# Mutating a minibinder against a DUF3253 protein

The target is a DUF3253 domain-containing protein from Alphaproteobacteria: MSDEKKKTDDPIAIFILGELYGAENAVSPDALARAYYKPRAKKEDRPDAWRKYLPAVRQQALHLARTGRINIIRKGEVADPNAPIKGLFKLVIA

The starting design is a 64-residue minibinder: SEEEALRAFARALGRALREAELRYYVFPLERALREAGFSDATIRRILIIAYREMKRLEREEEAQ

Backbone model:
Amino acid sequence: MSDEKKKTDDPIAIFILGELYGAENAVSPDALARAYYKPRAKKEDRPDAWRKYLPAVRQQALHLARTGRINIIRKGEVADPNAPIKGLFKLVIA
Amino acid sequence: SEEEALRAFARALGRALREAELRYYVFPLERALREAGFSDATIRRILIIAYREMKRLEREEEAQ
Repeated sequence: MSDEKKKTDDPIAIFILGELYGAENAVSPDALARAYYKPRAKKEDRPDAWRKYLPAVRQQALHLARTGRINIIRKGEVADPNAPIKGLFKLVIA
Repeated sequence: SEEEALRAFARALGRALREAELRYYVFPLERALREAGFSDATIRRILIIAYREMKRLEREEEAQ
């Protein structure tokens, strides 16, 4: 199954790239999830409803890093996208 | 200079993308620029400037 085109065409992956292109500083997954959520917010939503996008944001960020499109930054250094990444990290365009 | 022309083009592209509501149209943009003969490094620079211009315009409209 050739999933490579669909992964890079995922709306959240495309959103991450657009946000990182426009950013002057490294961007956290939390900030991306909040930004993706904002135009999709409903009046009845709980204050933490944006968190529902966080797993997908992290998954797509890993995919983009593994394909060379972005870098994952931990403690000021570029992390290996093929190694387990634990703790806090930020994202930059490659 | 060529650098000034490139930055001016990239800003104009960003304005056009915002007006067309094509903010998240990254892959077709990269493809088109590559077909026009730009290197990957130059494409990255163009899109950084364009997307920052788009965000600047969005903030100005929200401040109205």

The site centres on a target helix carrying I14, F15, L17, G18, E19, Y21 and G22, bordered by residues including D9, E24, R69, I93 and A94. The binder meets it with helices 2 and 3 and the loop before helix 2.

All structures and binding effects here are computed, not measured. Each mutant is built on and compared with the baseline, the best design so far. Mutations are always in the binder, and target residues are marked as such.

Mutant 1. What is the expected affinity change for F27→V with L47→T? Result: A decrease. In the baseline, F27 on helix 2 touches target T8, D9, I14 and L17, while L47 on helix 3 rests against target Y21. The mutant has no reliable pose, but both replacements are smaller and probably cover less hydrophobic surface.

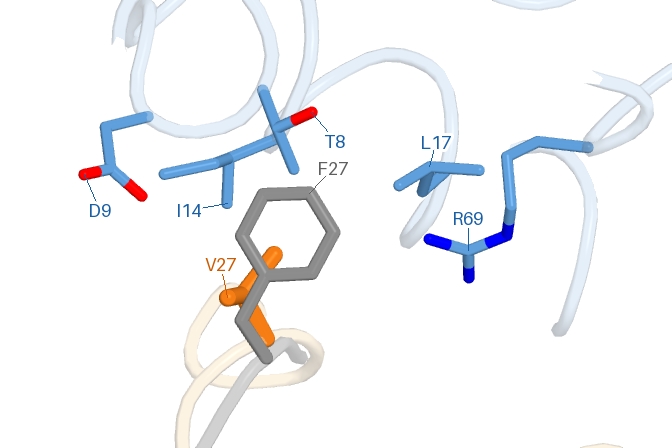
F27→V beside target T8, D9, I14 and L17, with the old side chain gray, the new one orange and target residues blue. Throughout, dashed lines are the polar contacts of just the one model drawn; some don't hold up in repeat predictions, and the text doesn't count them.

Mutant 2. Would Y51→K with K55→R be worth keeping? Result: No, predicted binding declines sharply. On helix 3, Y51 lies over target G18 and Y21, and K55 forms a salt bridge with target E19. The new contacts are uncertain. Arginine keeps the charge, so the lost ring is the likelier cause: glycine leaves an open patch that a flat ring can cover.

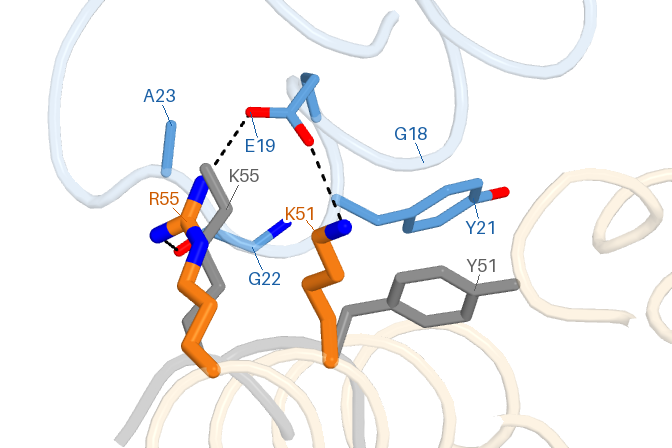
Y51→K and K55→R with target G18, E19 and Y21.

Mutant 3. If we make Y24→I and Y51→I, do we lose affinity? Result: Yes, modelled affinity falls. Loop residue Y24 sits against target I14, F15 and G18 and hydrogen-bonds to target E19. The mutant cannot be placed with confidence, but isoleucine lacks tyrosine's reach and hydroxyl at both positions.

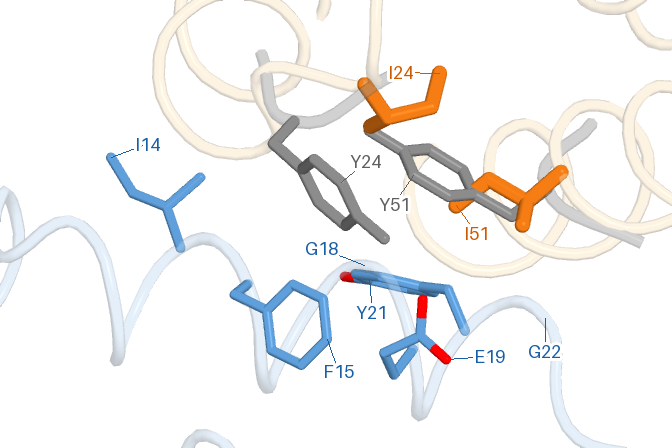
Y24→I and Y51→I with target I14, F15, G18, E19 and Y21.

Mutant 4. Up, down or flat: where do Y51→M and R52→H send binding? Result: Down, by prediction. R52 on helix 3 runs along target G22 and E24 and hydrogen-bonds to the backbone of target A23. Histidine may be too short for that, and methionine may be a poor substitute for a ring, though there is no dependable structure to check.

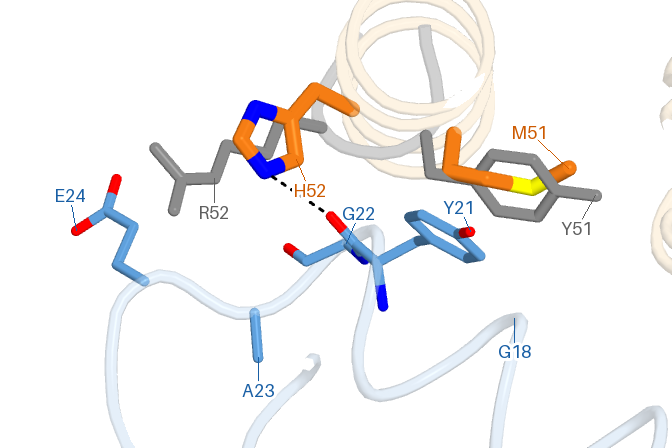
Y51→M and R52→H with target G18, Y21, G22, A23 and E24.

Mutant 5. Should we expect R52→E and K55→E to boost binding? Result: No, expect a steep decline. The two positive side chains they replace lie by target E24 and E19. Reversing the charges plausibly turns attraction into repulsion, and the mutant finds no convincing pose.

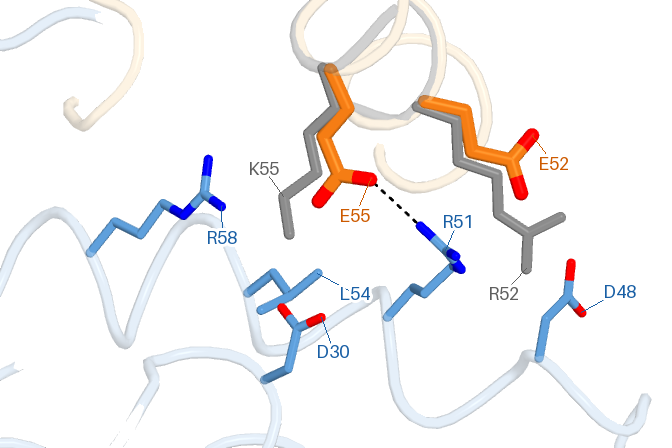
R52→E and K55→E, with the old binder laid onto the new pose and target D30, D48, R51, L54 and R58 drawn.

Mutant 6. How is affinity expected to change with V26→D and L47→W? Result: A large decrease. V26 on helix 2 nestles against target L17 and Y21, and L47 touches the same tyrosine. The new arrangement is unresolved, but burying a charge is costly, and tryptophan may crowd the site.

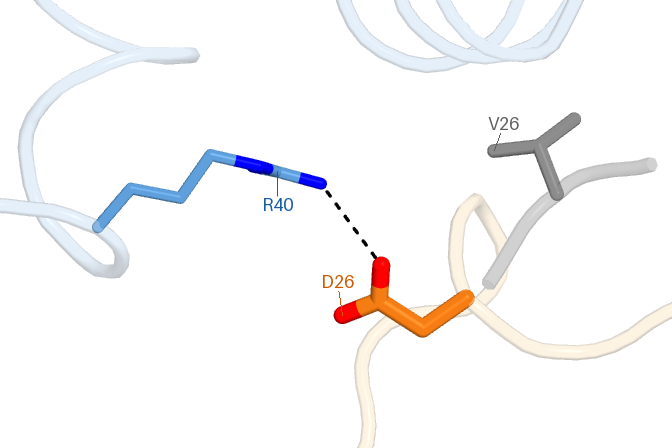
V26→D, with the old binder laid onto the new pose and target R40 drawn.

Mutant 7. Are E30→Y and Y51→F worth adopting? Result: No, computed binding declines. E30 on helix 2 hydrogen-bonds to target Y21 and pairs with the charge of target R69. Tyrosine cannot make that salt bridge, while F51 keeps its ring and loses only a hydroxyl. That points toward position 30, although no trustworthy pose confirms it.

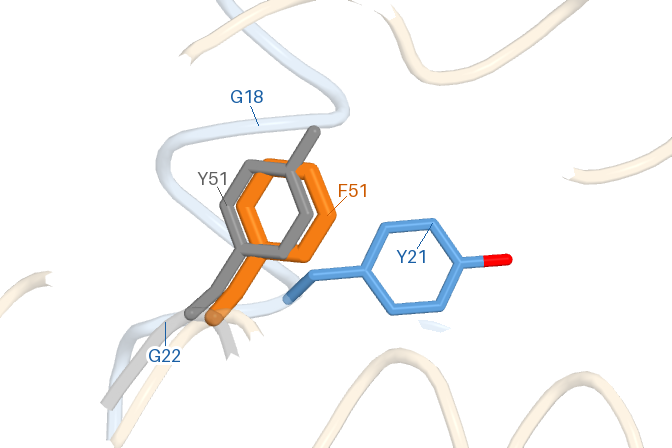
Y51→F with target G18, Y21 and G22.

Mutant 8. Do F27→L and R31→D cost us affinity? Result: No, predicted affinity rises greatly, and both enter the baseline. L27 keeps target T8 and I14 but gives up target D9 and L17, while binder I48 gains contact with target I93. Position 31, also on helix 2, has no steady target contact before or after. Leucine may fit more comfortably, but the contacts do not clearly explain the gain.

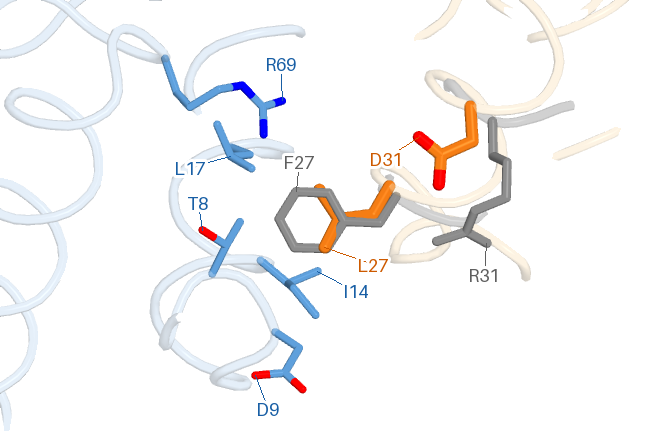
F27→L and R31→D with target T8, D9, I14, L17 and R69.

Mutant 9. Does binding go up, down or stay flat with R44→K and R52→E? Result: Far down, by prediction. On helix 3, K44 keeps arginine's hydrogen bond to the backbone of target A94 and adds packing against target I93 and A94. E52 loses arginine's bond to target A23 and only grazes target Y21 and G22, perhaps repelled by target E24. Binder L27 and I48 also let go of target T8 and I93, respectively.

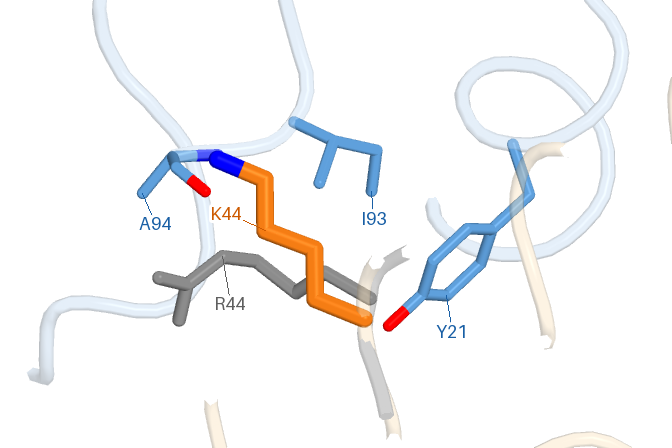
R44→K with target Y21, I93 and A94.

Mutant 10. Is a boost likely from L27→H and R44→I? Result: No, expect a large drop. H27 trades target T8 for D9 and puts a polar ring against target I14. I44 cannot hydrogen-bond to target A94 and merely brushes target Y21 and I93, and binder I48 loses target I93. Either mutation could be responsible.

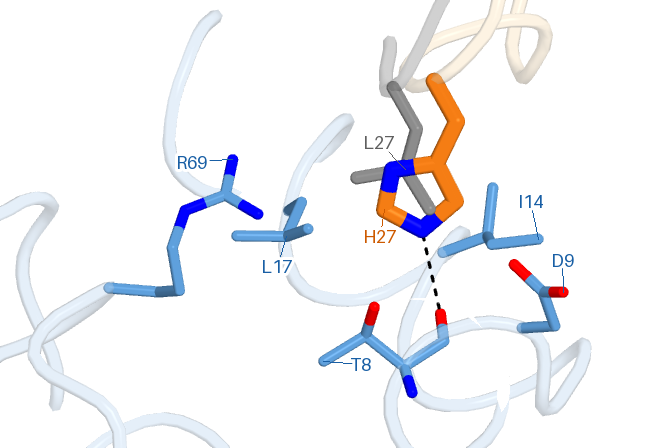
L27→H with target T8, D9 and I14.

Mutant 11. What affinity change is predicted for L13→I with R44→K? Result: An increase, and both are carried forward. K44 again lies against target I93 and A94 and keeps the backbone bond, while binder I48 leaves target I93. Position 13 on helix 1 makes no lasting target contact either way. Lysine's success in this pairing suggests that R52→E was the problem in mutant 9.

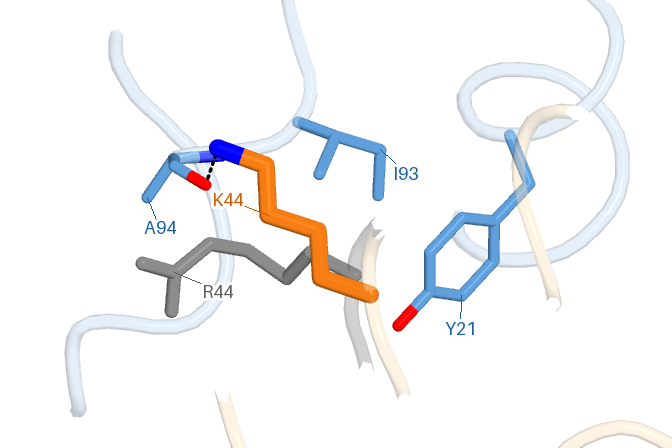
R44→K beside target Y21, I93 and A94.

Mutant 12. Would K44→H and I48→L earn their place? Result: No, modelled binding falls steeply. H44 still touches target I93 but leaves target A94 to pack and hydrogen-bond with target Y21. L48 contacts that tyrosine, as I48 does. Histidine may be too short to hold the end of the target chain.

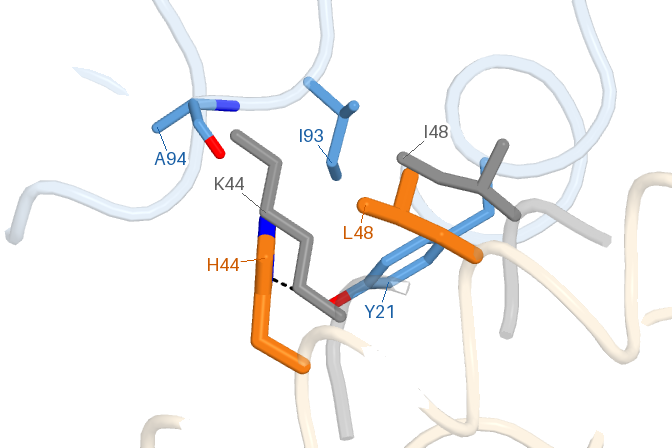
K44→H and I48→L with target Y21, I93 and A94.

Mutant 13. If we make R18→F and L47→M, does affinity suffer? Result: No, a gain is predicted, and both join the baseline. M47 stays against target Y21, while binder V26 picks up target I14 and binder L27 picks up target D9. Flexible methionine may let the helices settle better. Position 18 on helix 1 has no steady target contact in either form, but could contribute indirectly.

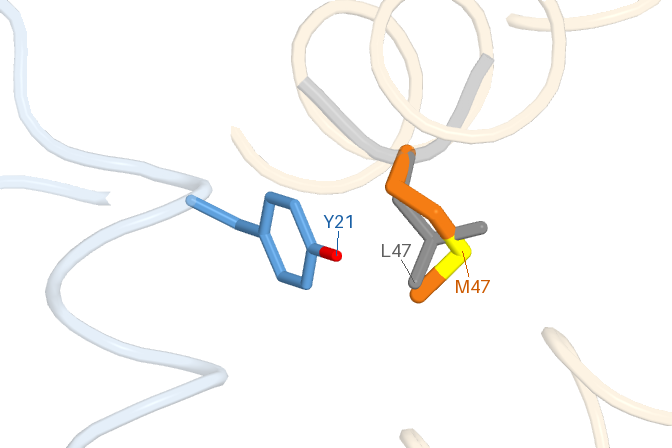
L47→M with target Y21.

Mutant 14. Up, down or flat for Y24→V with M47→I? Result: Predicted binding goes down. Y24, which in this baseline rests only on target F15, gives way to a valine that scarcely reaches target I14. I47 still meets target Y21, but binder V26 loses target I14 and L17, and binder L27 loses target D9. The shorter, branched replacements seem to loosen neighbouring contacts.

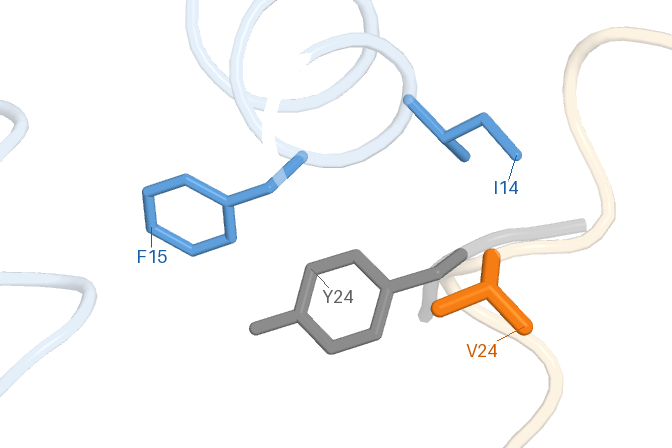
Y24→V with target I14 and F15.

Mutant 15. Should E30→D and Y51→Q strengthen binding? Result: No, expect it to weaken greatly. Aspartate keeps the charge but is one carbon shorter, perhaps too short to bridge target Y21 and R69. Glutamine replaces the ring over target G18 and Y21 with a polar amide. The mutant's own contacts are uncertain.

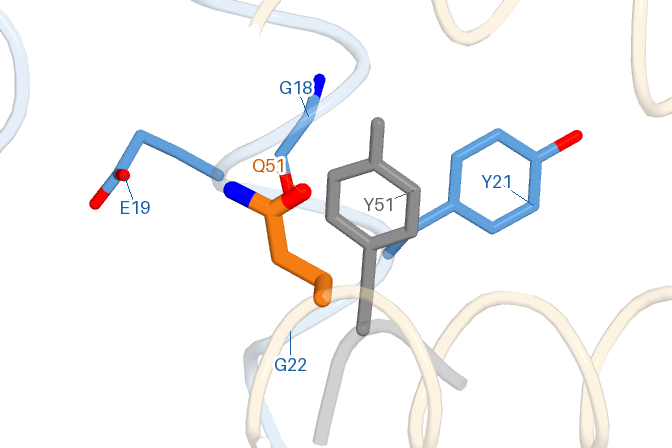
Y51→Q with target G18, E19, Y21 and G22.

Mutant 16. What should happen to affinity with Y24→L and K55→Y? Result: A large predicted decrease. Y55 gives up the salt bridge to target E19 and touches target F15, which position 24 abandons for target T8. The binder shifts, and its L27 loses target I14. The new packing apparently cannot replace the old anchors.

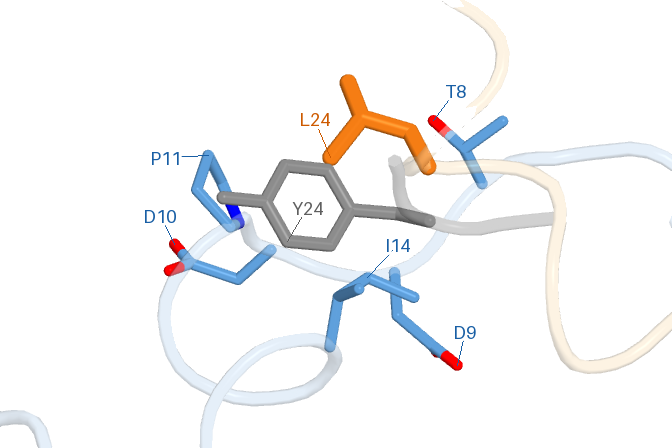
Y24→L, with the old binder laid onto the new pose and target T8, D9, D10, P11 and I14 drawn.

Mutant 17. Is E30→Y with Y51→V a pair to keep? Result: No, computed binding drops heavily. No reliable pose emerges, but the pair removes both the charge facing target R69 and the ring covering target G18. Both original residues also touch target Y21, so its surroundings are probably disturbed twice over.

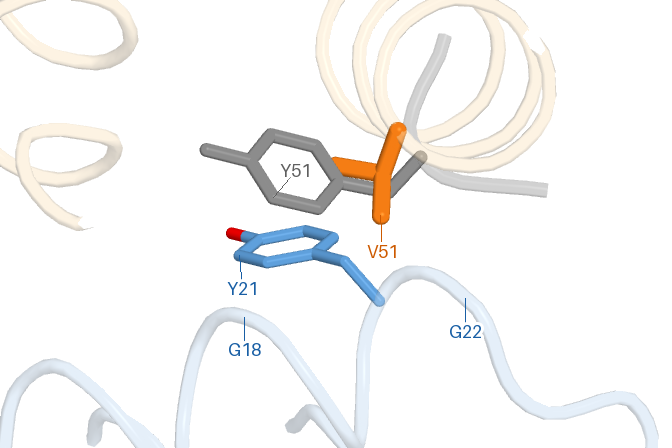
Y51→V with target G18, Y21 and G22.

Mutant 18. Do we lose affinity with V26→Y and E30→Q? Result: Yes, predicted affinity falls a long way. V26 fits among target I14, L17 and Y21, where tyrosine is probably too bulky. Glutamine can hydrogen-bond but cannot form the salt bridge to target R69. The pose is too uncertain to tell which matters more.

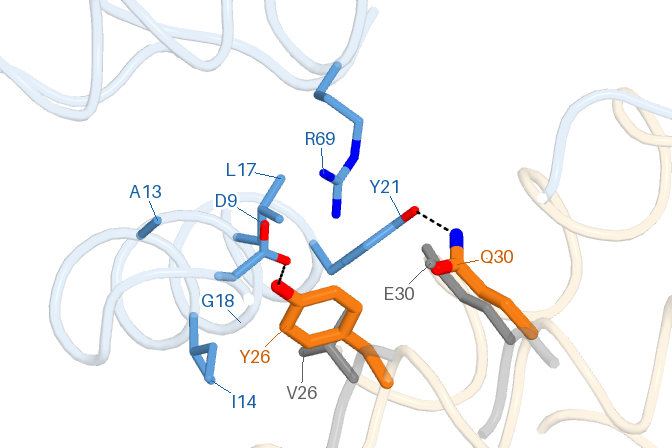
V26→Y and E30→Q with target I14, L17, Y21 and R69.

The best design of the series is mutant 13, which carries L13→I, R18→F, F27→L, R31→D, R44→K and L47→M. It has a confidently modelled interface and is predicted to bind far better than the start.

Its sequence is: SEEEALRAFARAIGRALFEAELRYYVLPLEDALREAGFSDATIKRIMIIAYREMKRLEREEEAQ

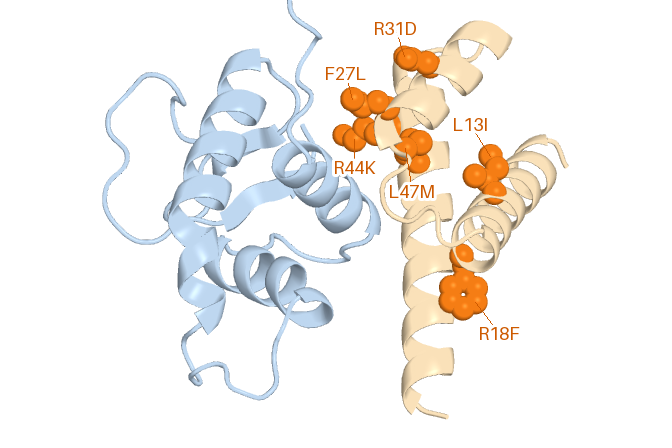
The final complex, with the target pale blue, the binder pale orange and side chains that differ from the start as orange spheres.

## What this target wants

Because the mutations come in pairs, preferences at single positions are inferences. The predictions favor a close hydrophobic fit around target I14, L17, G18 and Y21. The binder supplies it with a small valine at 26, leucine at 27, methionine at 47, isoleucine at 48 and tyrosine at 51, plus another tyrosine at 24 against target F15.

Around that core, they favor long charged side chains. Glutamate at 30 bridges target Y21 and R69, lysine at 44 reaches the backbone of target A94, arginine at 52 bonds to the backbone of target A23, and lysine at 55 pairs with target E19.

They argue against acidic residues at 52 and 55, charge or bulk at 26, shorter side chains such as histidine or isoleucine at 44, shortening or neutralizing E30, and replacing either interface tyrosine.